A tryptophan on a helix of the target is the landmark of this binding site. Its broad indole ring lies among leucine, isoleucine and cysteine side chains, in a nonpolar patch bordered by arginines and lysines. The target is a HEPN-like nuclease of the MAE_28990/MAE_18760 family from Cyanophyceae, possibly just one domain of it, and the binder is a three-helix minibinder of 74 residues. All structures and changes in binding described here are predictions of a computational model, not experimental observations.

Target sequence: MSFTKHRSPALLKFWTNLREVGTLISLSYVNETTPKQRDINECLSRASMLLLCSHVESFFEGLIVDILSFHENNQTPVSILPIPLKVTQILSKPLLDSLNPEKKWKILEEISQNLLTDENQKCKQGIFQEKLHLNGFASPGSSNVENLFKGIGISSIWSLVEQKAGNENSKIRLNVFVSRRNNITHGSSDDKPTIGDVRNYIRDMCLVVKIFNSIVTEYLINDFNVEDPWENTSR

Starting binder: DDDEIREAYRHADDFFFGMLWLAPDLTPEEEDRQFARYARLRARFGALVAAAGESLDEVYDRFDRRELRRRRRR

Predicted starting complex, target first:
Amino acid sequence: MSFTKHRSPALLKFWTNLREVGTLISLSYVNETTPKQRDINECLSRASMLLLCSHVESFFEGLIVDILSFHENNQTPVSILPIPLKVTQILSKPLLDSLNPEKKWKILEEISQNLLTDENQKCKQGIFQEKLHLNGFASPGSSNVENLFKGIGISSIWSLVEQKAGNENSKIRLNVFVSRRNNITHGSSDDKPTIGDVRNYIRDMCLVVKIFNSIVTEYLINDFNVEDPWENTSR
Amino acid sequence: DDDEIREAYRHADDFFFGMLWLAPDLTPEEEDRQFARYARLRARFGALVAAAGESLDEVYDRFDRRELRRRRRR
């Protein structure tokens, strides 16, 4: 399978962050000759699972931020922004945070003055509030990932993953990994990943992030007619 | 008995984790070439596993434990 040679800032950051997980693994004991050494390896494995999952979560969040930054840098016309992106930016927070009738009317006034309601505008620096997409993204399970990308205008992200690399079973592998991380955070003493398990998850997640980088890159190239959507990778 | 599978595993695994450590320092073009090479090594390993009638995950679990023991003896 061939990946795009364009690299989002989120992907570069993921590679940098992954060194932390590699460092934890490198501290493990090869030969567990004592119960204490076994306990240490189990702690390192659990910590590595949590850290890896945090980095995968940050990758998805960063990729959303990179898409928004692309529209600002490209000065994308508001008229061609995906409707779900505009709806998320305009409606989601003011309506959810209404505790007082007078506050609701003020929020509605702010909504009507939002530049994203003006179809004649182009995207400029600061037009987006990134947190409106990222609120509620607490775990990188496949359903949450799907909802995250729907909110940015990519409604079929897992279908695109299947089309790009269906033989890799990336959706299943992500869910298995995240489920195992959830067991660890819930204090399950029976779920004890090994260092080998962590190495497998690293391989799986690296492939997942490469696939997502490729899909988002191609989406921006094709739908917004650009050669290189990532300023940092074109430099 | 399955020395060819074990060597293909070791080759792909050593390459992958070596590449991963260097990844922040690679250009996007270098990264693409390295991941393309890894994909070919993984495909060769996967083909050998499939020919032996095994699952890829089971073989990875087996060889990860053995590779960790061998690495520490070095």

In the starting complex, binder helix 1 lays F16, F17, L20, A23 and P24 across the patch formed by target W15, L18, I202 and C206. Helix 2 approaches the same tryptophan with E31 and F35, while helix 3 brings Y60 and D64 to target R203. This design is the current lead at the outset. Every mutation is in the binder, and each mutant is made from the current lead and compared with it.

The mutant L20Y/R69A is predicted to diminish binding sharply. In the current lead, L20 nestles among target W15, L18 and C206, whereas R69 on helix 3 has no stable partner. The mutant cannot be placed reliably on the target, so its contacts are unknown. A bulky phenol may fit poorly where leucine sat, although the two mutations are not tested separately.

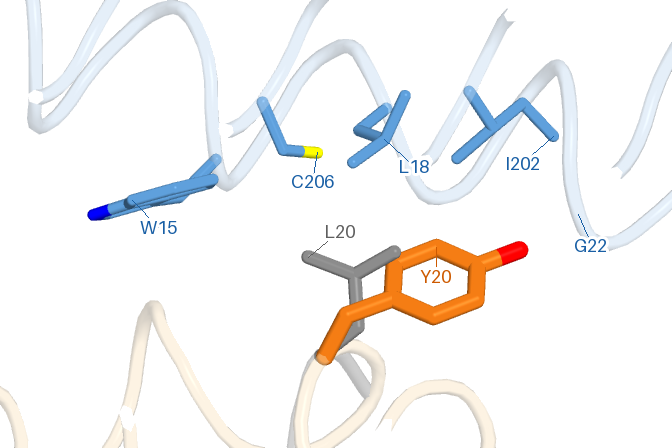
L20Y beside target W15, L18, I202 and C206, with the old side chain in gray, the new one in orange and target residues in blue. In every panel, a dashed line is a polar contact in that particular model; the discussion ignores those that don't recur across predictions.

With E31K/F35I, both on helix 2, the modelled interaction gets much weaker. Binder E31 forms salt bridges with target R7 and K210 and a hydrogen bond with W15, and binder F35 rests against target F3, W15 and K210. No dependable binding mode emerges for the mutant. Lysine would put a positive charge among positive neighbors and isoleucine would offer less surface than the ring, so either could be responsible.

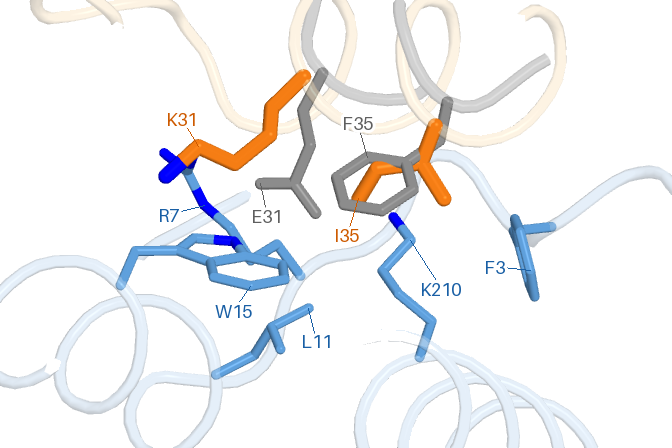
E31K/F35I laid onto the earlier design's pose, with target F3, R7, W15 and K210.

L20I/P24L, on helix 1, is far inferior by the score. Both original residues touch target W15, and the proline also meets T16 and R19 on that target helix. The mutant's position is too uncertain to show what replaces these contacts. Since both new side chains are nonpolar, the likely issue is shape: isoleucine branches closer to the backbone than leucine, and replacing proline alters the end of the helix.

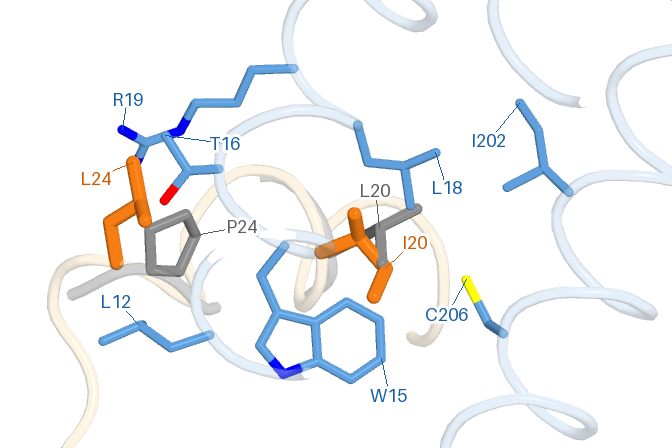
L20I/P24L superimposed on the earlier design's pose, near target W15, T16, L18 and R19.

The pair D32L/D64Y is predicted to be severely damaging. Binder D32 on helix 2 lies against target K5, and binder D64 on helix 3 touches target G196 and pairs with R203. The model finds no convincing arrangement for the mutant. Removing carboxylates that face a basic surface is a plausible cause, as is the bulk of the tyrosine.

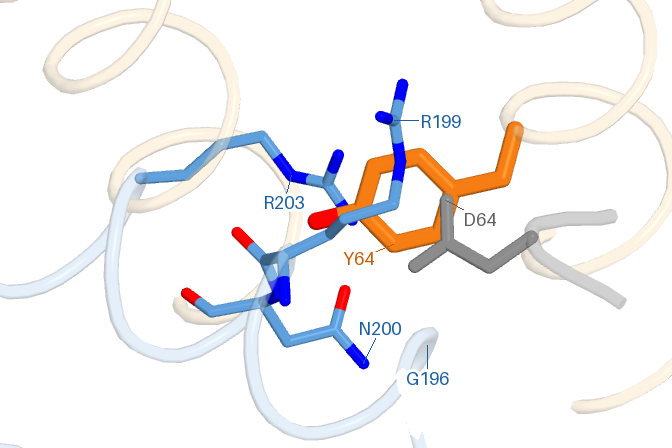
D64Y laid onto the earlier design's pose, with target G196, R199, N200 and R203.

For F17Y/L20Y, predicted binding falls steeply. Binder F17 lies against target I202 and the side chains of R199 and R203, about a helical turn from binder L20. Tyrosine adds only a hydroxyl at position 17, but that group can be costly to bury without a partner. With no trustworthy complex to inspect, and with L20Y already part of another much weaker prediction, little can be concluded about F17Y itself.

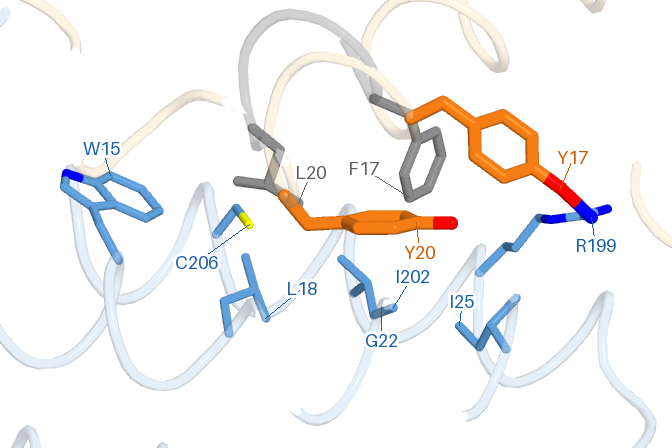
F17Y/L20Y among target W15, L18, R199, I202 and C206.

Two aspartates become serines in D13S/D64S, and the modelled interaction gets far weaker. Binder D13 on helix 1 forms salt bridges with target R199 and R203, while S13 offers just a hydrogen bond to R203. Binder S64 gives up the salt bridge to target R203 and only grazes T194, G196 and D197. Binder Y60 also loses its contact with that arginine, though binder Y9 gains a hydrogen bond to target N200. It appears that neutral hydrogen bonds cannot replace charge pairing in this region.

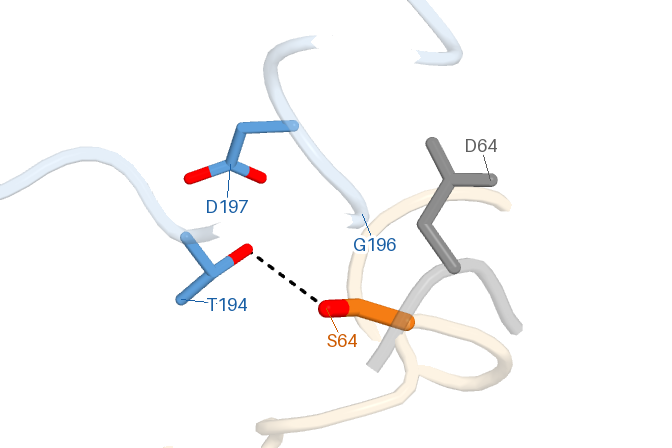
D64S near target T194, G196 and D197, with the old binder laid onto the new pose.

F17V/E31D is markedly inferior by the score. Valine has much less surface than phenylalanine to offer target R199 and I202. Aspartate keeps the charge of binder E31 but is one methylene shorter, and may not reach target R7, W15 and K210 at once. Both explanations are inferences from the old contacts, because the mutant has no well-defined placement.

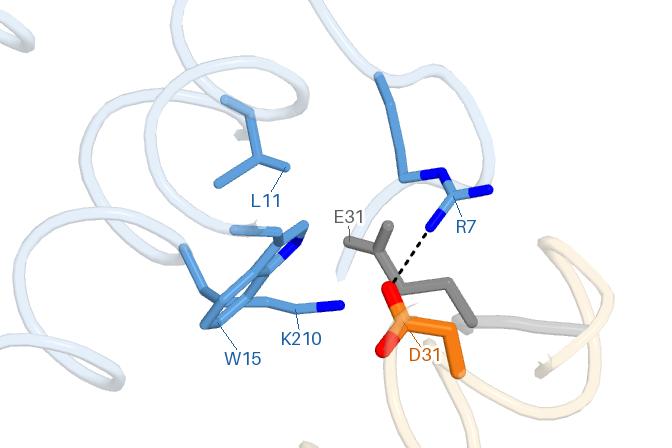
E31D with target R7, L11, W15 and K210.

The single mutation P28G is predicted to diminish binding, plainly though less drastically. Proline at the start of helix 2 leans on target R7, whereas glycine merely brushes K5 and R7. Binder E29 gains a salt bridge to target K5, but binder P24 loses touch with target T16. The proline probably supplies both a small contact surface and useful backbone rigidity.

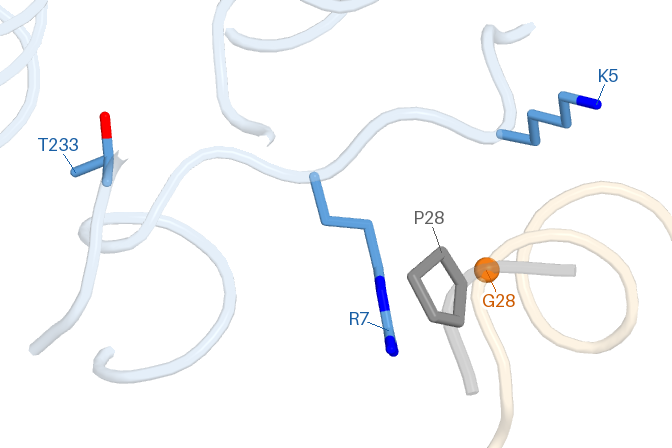
P28G beside target K5 and R7.

E29R/R72E is predicted to be tolerated, with essentially no change, and the current lead stays. On helix 2, position 29 only skims target K5 with either charge. On helix 3, R72 has a marginal contact with target N31, and E72 has no persistent one. Charge reversal seems to matter little where side chains are so loosely engaged.

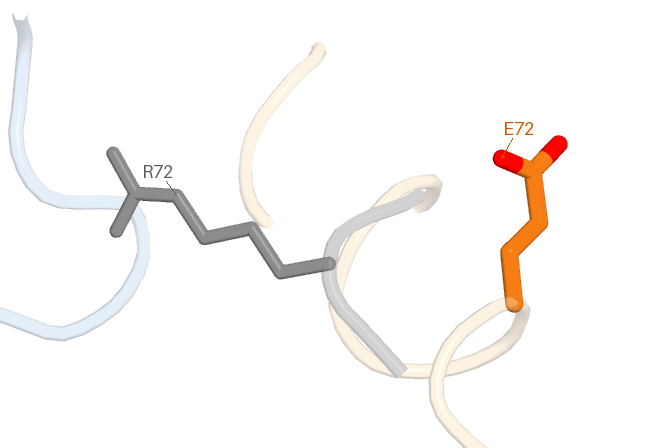
R72E with the old binder laid onto the new pose and no target residue close enough to draw.

R42K, on helix 2, leaves the modelled interaction about as strong as before and is not carried forward. Lysine preserves the salt bridge to target E168 and avoids the arginine's close approach to target R173, while binder F35 loses contact with target F3. Either positive side chain appears adequate here.

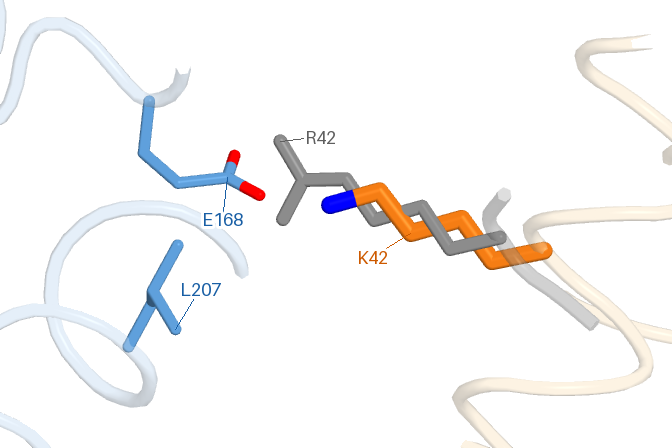
R42K with target E168 and L207.

By the score, D32N is level with the current lead, which it does not replace. The aspartate lies against target K5, while the asparagine hydrogen bonds to target K210 and the backbone of T4. New hydrogen bonds need not bring a net gain, perhaps because the same groups would otherwise bond to water.

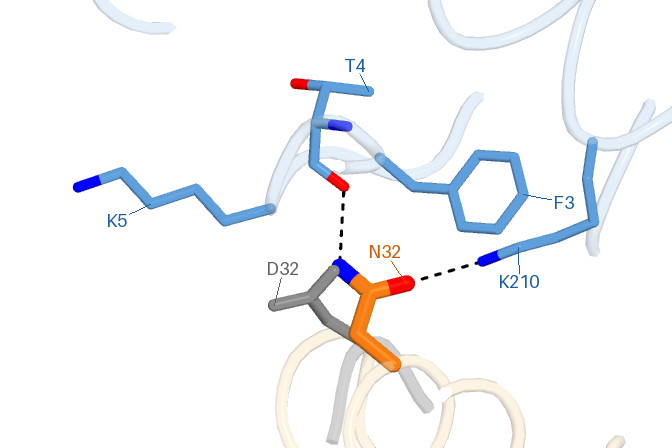
D32N among target F3, T4, K5 and K210.

F17W/W21R, on helix 1, is predicted to boost binding and becomes the current lead. Binder W17 covers the same target residues as the phenylalanine, R199, I202 and R203, but with a larger ring. Binder W21 rests on target R19 and makes a backbone hydrogen bond to it, whereas R21 hardly reaches it in this model. An indole suits a surface of aliphatic and arginine side chains, which may explain the gain, but neither mutation is tested alone.

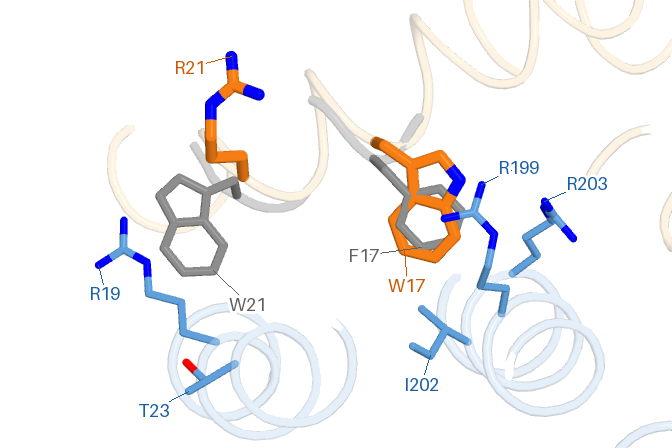
F17W/W21R with target R19, R199, I202 and R203.

On this new background, T27S is predicted to be neutral and is not kept. Position 27 lies in the loop between helices 1 and 2, where threonine and serine alike make only glancing contact with target R7. The threonine's methyl group seems to contribute little.

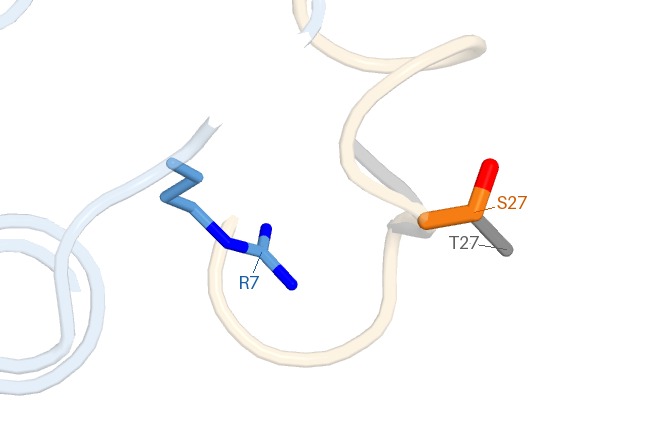
T27S next to target R7.

With Y9D, on helix 1, the modelled interaction gets much weaker. The tyrosine sits at the fringe of target R199 and R203, so an acid might look attractive, yet the mutant cannot be positioned with any confidence. The contacts do not explain this result. One possibility is that aspartate, a poor helix former, unsettles the binder itself.

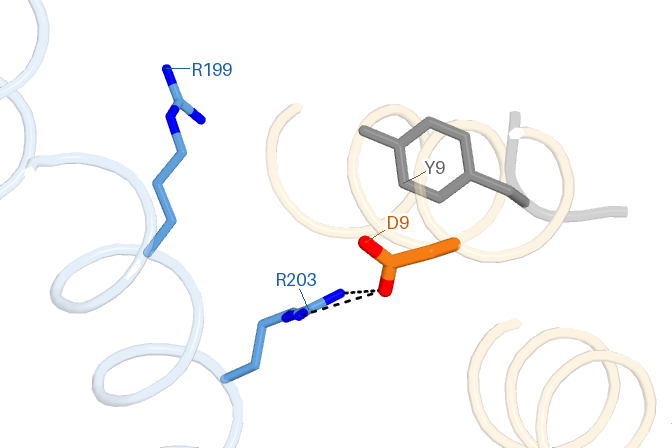
Y9D near target R199 and R203.

M19F, also on helix 1, is predicted to be advantageous, and it joins F17W/W21R in the current lead. The methionine has no consistent contact with the target, but the phenylalanine settles against target W15. Elsewhere, binder E31 lies more closely against target R7, while binder W17 loses its contact with target R203 and binder R42 with target L207. This single mutation accounts for the gain, probably by adding aromatic surface around the target's indole.

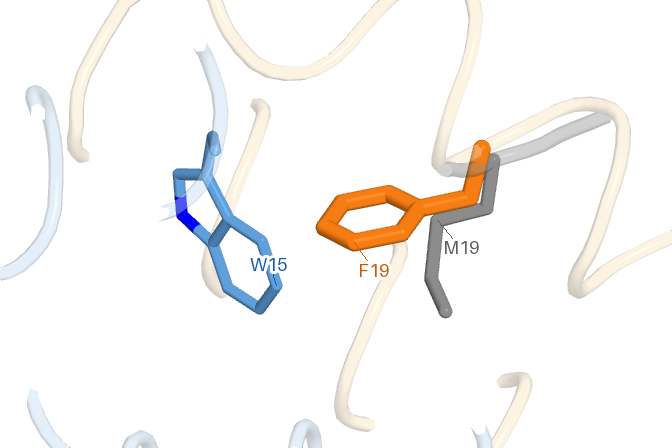
M19F beside target W15.

D13E/L20Y is far inferior by the score, leaving the current lead unchanged. Binder E13 keeps the salt bridge to target R203 but not the one to R199. Binder Y20 touches target L18 and I202, abandoning the leucine's contacts with W15 and C206, and binder D64 also loses its salt bridge to target R199. Every mutant containing L20Y fares badly, which suggests a poor fit, although a second mutation always accompanies it.

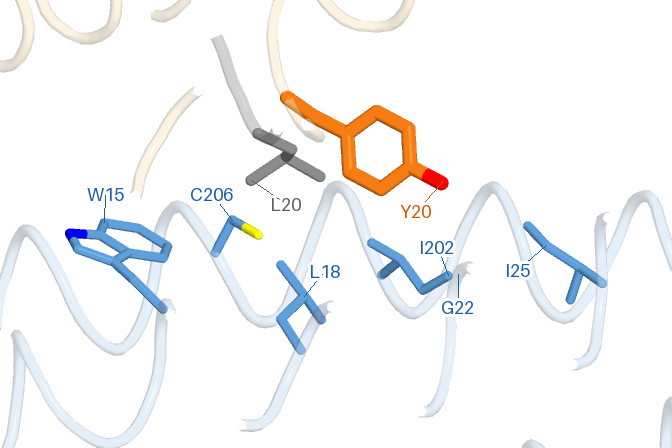
L20Y with target W15, L18, I202 and C206.

The best design overall carries F17W/M19F/W21R and is predicted to bind more strongly than the starting binder.

Final binder: DDDEIREAYRHADDFFWGFLRLAPDLTPEEEDRQFARYARLRARFGALVAAAGESLDEVYDRFDRRELRRRRRR

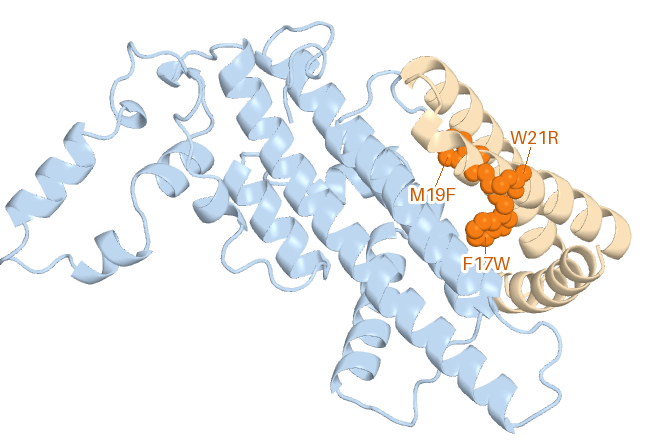
The whole final complex, with the target in pale blue, the binder in pale orange and the side chains of F17W/M19F/W21R as orange spheres.

Against this target, the predictions favor a helix that covers the nonpolar patch around target W15, L18, I202 and C206. On the binder, that means aromatic rings at positions 16, 17 and 19, leucine at 20 and proline at 24, supported by F35 from helix 2. The evidence is most direct for F19. The benefit of W17 is seen only together with R21, and the case for F16 rests on its contacts alone.

Around that patch, the predictions favor acids that reach the target's basic side chains: binder D13 and D64 for target R199 and R203, and binder E31 for target R7 and K210. Binder position 42 can meet target E168 with either arginine or lysine, and positions 27, 29, 32 and 72 show some latitude. The predictions argue against glycine in place of binder P28 and aspartate in place of Y9. On the evidence of paired mutations, they also argue against reshaping L20, shrinking the rings at 17 and 35, and neutralizing, reversing or resizing the acids at 13, 31 and 64.